Q: Which surface of the target, a bacterial FGGY-family carbohydrate kinase, does this 71-residue minibinder cover? The sequences come first.

Target: MSNYILSLDQGTTSSRAIVFDKQGTIISIAQKEFSQLFPQPGWVEHDANEIWSTQIGVAAEAITKAGLSVKNIAAIGIT
Starting binder: GLEIYSVRQSVEKVGDSYIFRFPLETNEGDIEVIFPFPVDEDDDFDEEEIEELAEWYKDPAVELLRALAAQ

This is the structural model for those sequences.
Amino acid sequence: MSNYILSLDQGTTSSRAIVFDKQGTIISIAQKEFSQLFPQPGWVEHDANEIWSTQIGVAAEAITKAGLSVKNIAAIGIT
Amino acid sequence: GLEIYSVRQSVEKVGDSYIFRFPLETNEGDIEVIFPFPVDEDDDFDEEEIEELAEWYKDPAVELLRALAAQ
Repeated sequence: MSNYILSLDQGTTSSRAIVFDKQGTIISIAQKEFSQLFPQPGWVEHDANEIWSTQIGVAAEAITKAGLSVKNIAAIGIT
Repeated sequence: GLEIYSVRQSVEKVGDSYIFRFPLETNEGDIEVIFPFPVDEDDDFDEEEIEELAEWYKDPAVELLRALAAQ
């Protein structure tokens, strides 16, 4: 039965995923920083493909660390 | 593999954000993808405009679930 929530938090320098149970208890967390490109002063530049794959990767890692699979996730919130 | 039978869309304003919800019926169960969209006091979206904006998130919601299922 699907009873868990996956929260995806996409920051400017890292991606984070958190699995919660329905009571709001954190079950697992995964996070990873991106490679950063600074080609000009005052700019932070990231490869869009790296951002996407990092977010998917930490999401999958959080689910696996919780001992779950995608069928156990009732909702995915993106922040 | 993952099969998606339907994708629904709704928008609700909660405080200073619109909440875009995409309930998906799939062969792996029902899963909802949710995007909060913050607005400030200068934003003046009518009902049609906010629904059209939410629709742009539909394909991203589907692609997110497909990518997770492929892991």

A: It covers a mostly greasy patch made of a strand and a neighboring helix. The binder's third strand runs along the target strand around I76 and I78, where the backbones of binder E32 and I34 hydrogen-bond to it, and binder I31, V33 and F35 add side-chain contacts. The binder's first helix sets L64, A67 and L68 against target L8, W52, I56, A59 and I78, and Q71, just past the helix, rests on target I56 and A60. Structures and binding effects here are all calculated, and none has been tested by experiment.

Q: Take the starting design as the reference. What does P36->A + Q71->M do, with one swap in strand 3 and one in the loop after helix 1?

A: The variant is predicted to bind about as well, so the reference stays. Binder P36 makes only slight contact with target I78, while A36 gains a backbone hydrogen bond to it. M71 keeps the contacts of Q71 with target I56 and A60. Methionine is also long and flexible, which may be why it substitutes so easily.

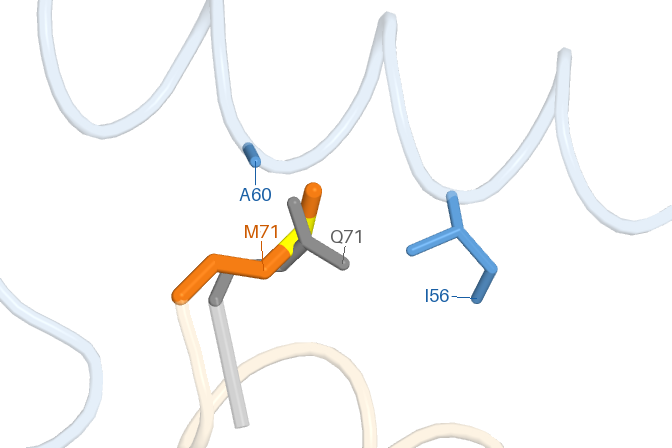
Close-up of Q71->M near target I56 and A60, with the old side chain gray, the new one orange and the target's residues blue. Each close-up shows one of several predicted models, with close polar atoms joined by dashes; the text follows the consensus of the predictions, so the two can differ.

Q: And L64->G + L68->Q, both in helix 1?

A: This pair is predicted to impair binding severely, and the reference is kept. In the reference, binder L64 lies against target L8, W52 and I78, and L68 against A59. The variant has no reliably predicted complex, so its new contacts can't be read. A likely reason is the loss of greasy surface, since glycine has no side chain and glutamine is polar. The two swaps can't be separated.

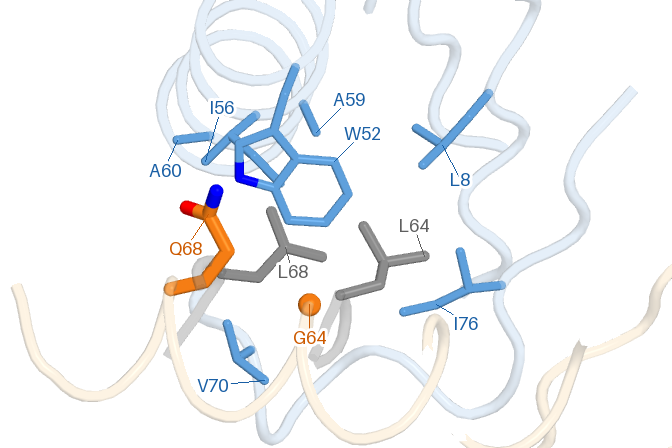
Close-up of L68->Q and L64->G, laid onto the earlier design's pose, with target L8, W52, I56, A59, A60, V70 and I76.

Q: What about V33->L + L64->V, which touches strand 3 and helix 1?

A: It is strongly disfavored by the calculation, so the reference doesn't change. Binder L33 still meets target I76, as V33 does. The difference shows at position 64, where valine touches target I56 but no longer L8, W52 or I78. Valine is shorter than leucine and probably fills less of this pocket, although the partner swap may contribute.

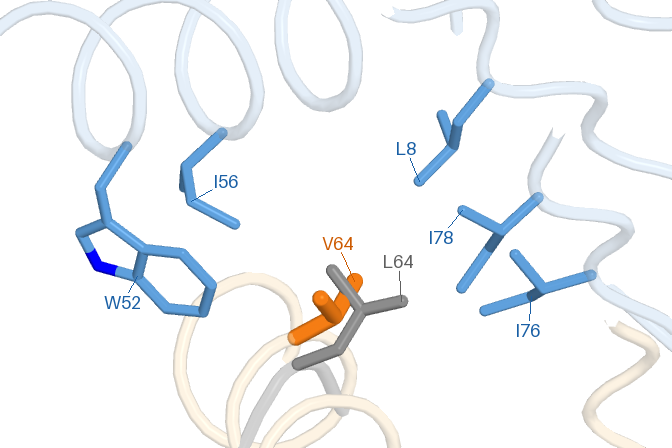
Close-up of L64->V, with target L8, W52, I56, I76 and I78.

Q: Now P36->I + P60->R, in strand 3 and helix 1?

A: This variant is predicted to improve binding, and it becomes the new reference. Binder I36 forms a backbone hydrogen bond with target I78 and packs against T79. R60 lies against target W52, where P60 has no steady contact. Nearby, binder E63 now hydrogen-bonds to W52 and touches I56, while L64 gains I56 but gives up L8 and I78, and A67 gives up I56. The extra reach of both new side chains may help, but the pair doesn't show which swap matters more.

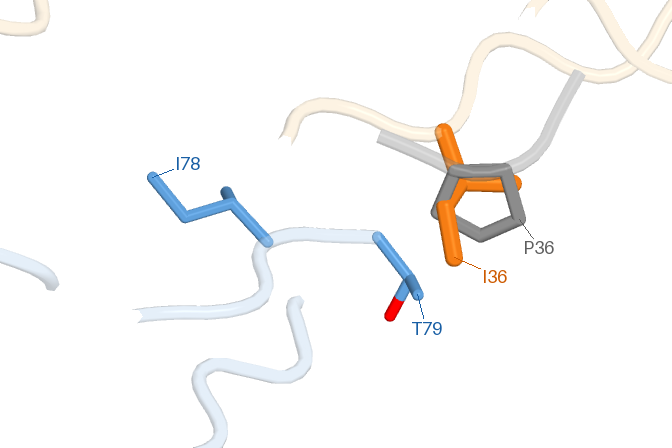
Close-up of P36->I, with target I78 and T79.

Q: On that new reference, how does I31->V + F45->L fare, with one swap in strand 3 and one in a loop?

A: It is computed to be neutral, and the reference stays. Binder I31 packs against target I73 and I76, and V31 against A74 and I76. Position 45 has no steady target contact with either residue. Valine is slightly smaller but just as greasy, which probably explains why it is tolerated.

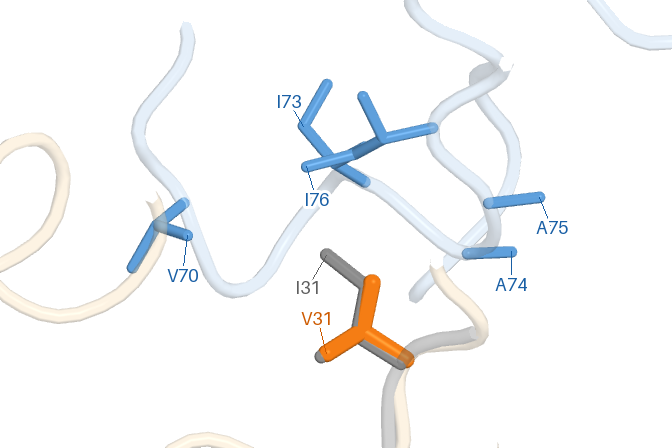
Close-up of I31->V, with target V70, I73, A74, A75 and I76.

Q: What does E63->A + L68->Y do in helix 1?

A: It is predicted to weaken binding greatly, so the reference is retained. Binder E63 hydrogen-bonds to target W52 and packs on I56, whereas A63 only packs on W52. Y68 keeps L68's contacts with target A60, I63 and V70 but loses A59. Some contacts appear elsewhere, with binder R60 hydrogen-bonding to Q55 and A67 reaching I56, yet they don't make up for the change. Tyrosine's bulk and polar hydroxyl may suit this greasy spot poorly, but the loss can't be divided between the swaps.

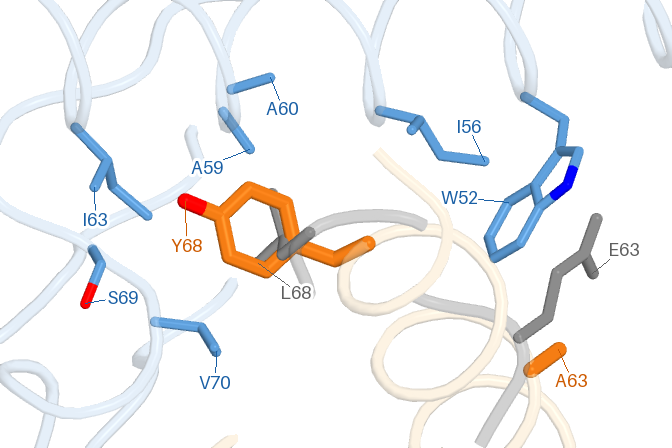
Close-up of L68->Y and E63->A, with target W52, I56, A59, A60, I63, S69 and V70.

Q: And E32->D + Q71->L, in strand 3 and the loop after helix 1?

A: Predicted binding is essentially unchanged, and the reference holds. D32 keeps the backbone hydrogen bonds to target A74 and I76. The side chain of Q71 hydrogen-bonds to T64 and to the backbone of A60, also packing on A60, and L71 keeps only the packing. Leucine's greasy contact may offset those lost hydrogen bonds.

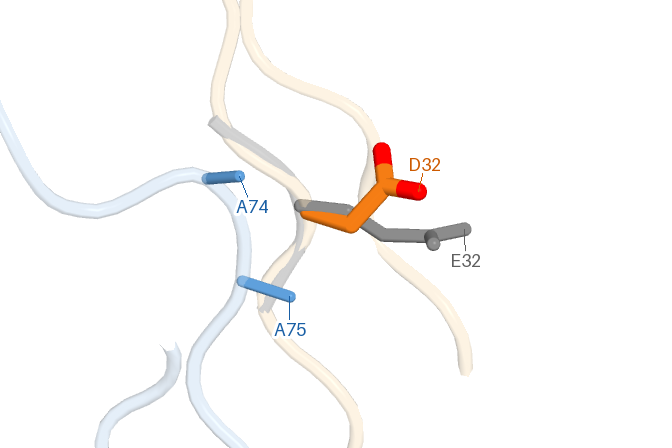
Close-up of E32->D, with target A74 and A75.

Q: How about D16->A + W56->L, one in a loop and the other in helix 1?

A: The variant is computed to be favorable, and it replaces the reference. Neither position has a steady target contact before or after, so the contacts offer no explanation. An effect on the binder's own fold is possible, but nothing here shows it, and the gain belongs to the pair.

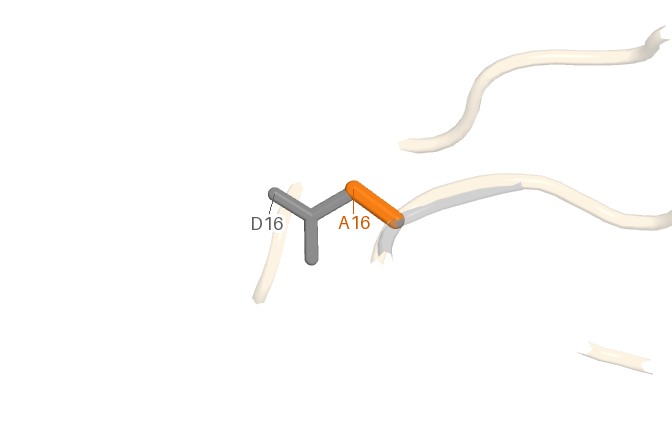
Close-up of D16->A, with no target residue close enough to be drawn.

Q: With those two swaps carried forward, what happens with F45->L + V62->I, in a loop and helix 1?

A: The calculation neither favors nor disfavors it, so the reference remains. Neither position steadily touches the target with the old or the new residue. Binder R60 picks up a hydrogen bond to the backbone of target A48, with no visible benefit overall. Both swaps trade one greasy side chain for another away from the interface, which fits a neutral result.

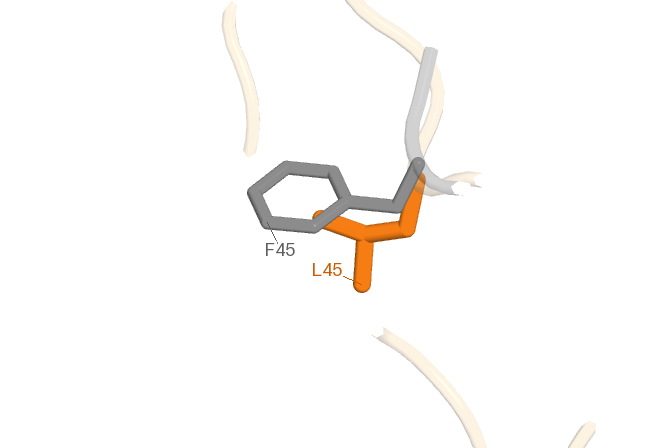
Close-up of F45->L, with no target residue close enough to be drawn.

Q: And F37->L + F45->L, in strand 3 and the same loop?

A: This one too is predicted to bind about equally well, and the reference is unchanged. Binder F37 follows the interface strand residues, yet it makes no steady target contact, and neither does L37. The same holds at position 45. Losing an aromatic ring probably costs little where the ring isn't meeting the target.

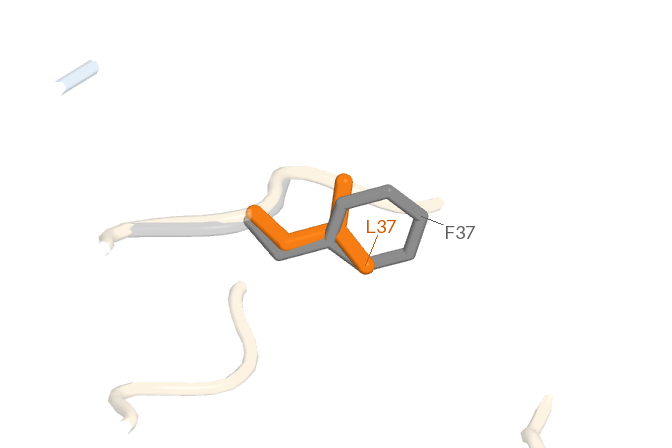
Close-up of F37->L, with no target residue close enough to be drawn.

Q: What about F35->L + L64->A, in strand 3 and helix 1?

A: It is predicted to bind much worse, and the reference is kept. Binder F35 packs on target W52 and I78, while L35 holds only I78. L64 touches W52, I56 and I76, but A64 reaches only W52. Around them, E28 loses V70, R60 loses W52 and E63 loses I56, with A67 gaining I56. Two smaller side chains probably leave this greasy patch underfilled, though their shares can't be told apart.

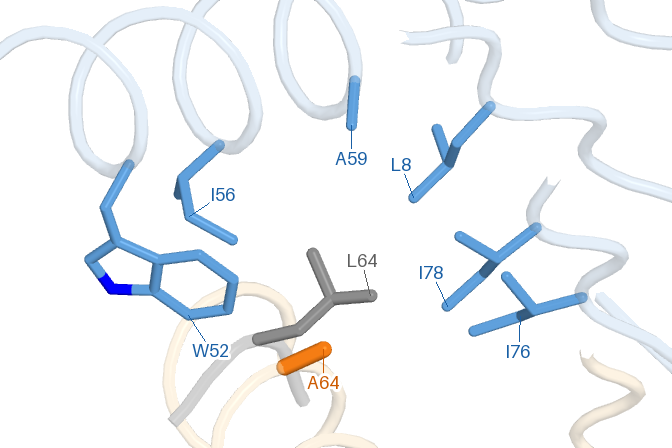
Close-up of L64->A, with target L8, W52, I56, A59, I76 and I78.

Q: How does I31->Y + R60->L turn out, in strand 3 and helix 1?

A: It is disfavored by the calculation, and the reference stands. Binder Y31 shifts toward target V70, K71 and I73, losing the I76 contact of I31. L60 still packs on W52, but binder E63 loses its hydrogen bond to W52 and its contact with I56. Tyrosine may be too large to settle where isoleucine does, though the lost arginine could matter as well.

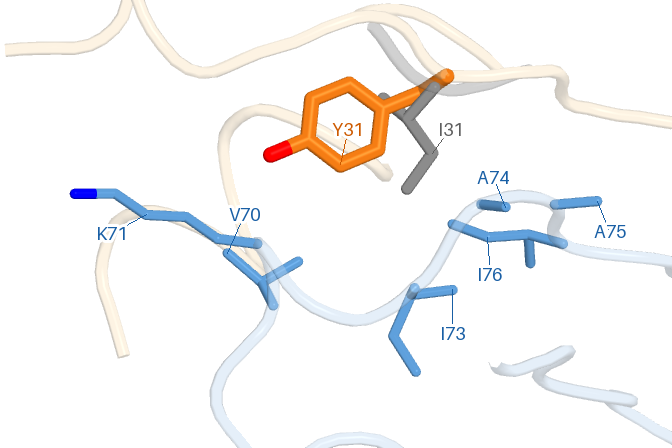
Close-up of I31->Y, with target V70, K71, I73, A74, A75 and I76.

Q: And E28->Y + L65->V, in a loop and helix 1?

A: There is no clear predicted change, so the reference stays in place. Binder E28 touches target V70, and Y28 touches both V70 and K71. At position 65, leucine makes only slight contact with V70 and I76, and valine only with I76. The added aromatic contact seems to bring little, perhaps because it lies at the margin of the interface.

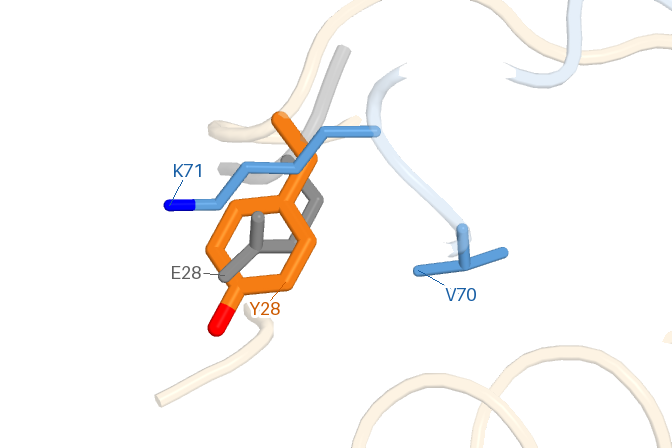
Close-up of E28->Y, with target V70 and K71.

Q: What does I36->V + L68->G do, in strand 3 and helix 1?

A: It is predicted to impair binding by a wide margin, and the reference is retained. V36 keeps both the backbone hydrogen bond to target I78 and the packing on T79. L68 packs on A59, A60, I63 and V70, but G68 has only a faint contact with V70. Binder Q71 also loses its hydrogen bond to the backbone of A60. The missing leucine side chain is the likelier cause, since position 36 keeps its contacts, but the pair doesn't prove it.

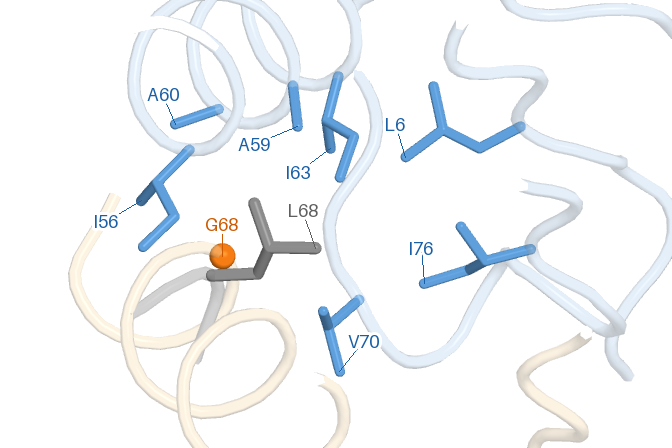
Close-up of L68->G, with target L6, I56, A59, A60, I63, V70 and I76.

Q: And L64->W + L65->I, neighbors in helix 1?

A: The pair is computed to be highly unfavorable, so the reference doesn't move. Binder W64 touches more of the target than L64 does, adding L8, Q55, A59 and I78 to W52 and I56, though it loses I76. Meanwhile E63 loses its hydrogen bond to W52 and its packing on I56, and E28 loses V70. Tryptophan's bulk may disturb its neighbors, so broader contact alone is not enough.

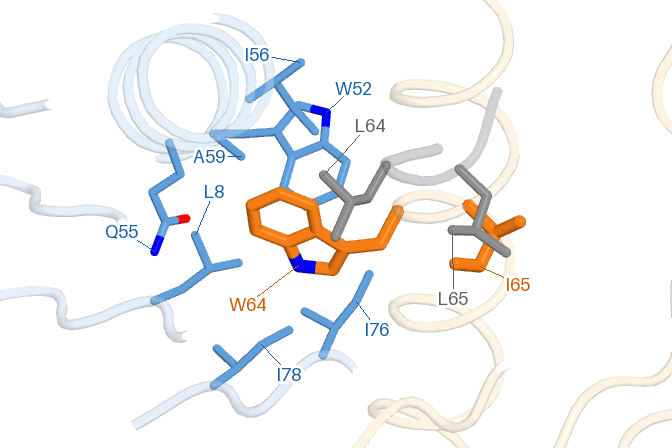
Close-up of L64->W and L65->I, with target L8, W52, Q55, I56, A59, I76 and I78.

Q: Finally, what of E32->L + F35->M in strand 3?

A: It is predicted to weaken binding, and the reference stays. L32 preserves the backbone hydrogen bonds to target A74 and I76 and adds packing on A75. M35 keeps I78 but loses F35's contact with W52. Binder E28, E63 and Q71 each lose a contact too. Losing the aromatic ring beside W52 may be part of the cost, but the swap at 32 can't be excluded.

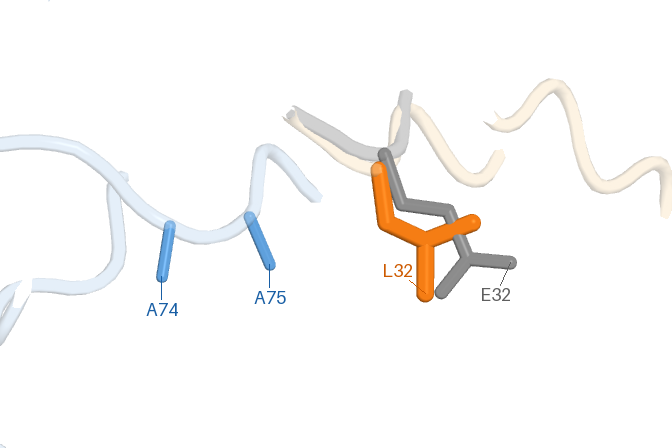
Close-up of E32->L, with target A74 and A75.

Q: Which design is the overall best?

A: It is the starting design with P36->I, P60->R, D16->A and W56->L, and it is predicted to bind far better than the start.

Final binder: GLEIYSVRQSVEKVGASYIFRFPLETNEGDIEVIFIFPVDEDDDFDEEEIEELAELYKDRAVELLRALAAQ

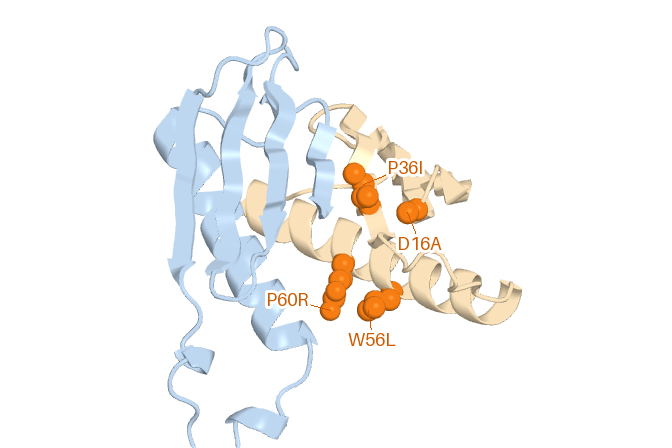
The whole final complex, with the target pale blue, the binder pale orange and the side chains that differ from the start shown as orange spheres.

Q: What does this target want from a binder?

A: The predictions favor a greasy helix face beside a well-paired strand. Leucine at binder positions 64 and 68 looks most important. Glycine, valine, alanine or tryptophan at 64, and glutamine, tyrosine or glycine at 68, all appear in variants with large predicted losses, though always with a partner swap. So avoid shrinking either side chain, making 68 polar, or forcing a bulky ring into either place.

In the strand, the backbone pairing of 32, 34 and 36 with the target is worth keeping. Position 31 accepts isoleucine or valine, while tyrosine appears in a weaker variant. Phenylalanine is the safer choice at 35, since leucine and methionine both lose target W52 in weaker variants. Near W52, arginine at 60 and glutamate at 63 belong to the best design, but their separate value is unproven.

Position 71 tolerates glutamine, methionine or leucine, and 28, 37, 45 and 62 also look permissive in the pairs tried. The gain from D16->A + W56->L is a reminder that contacts don't explain every prediction.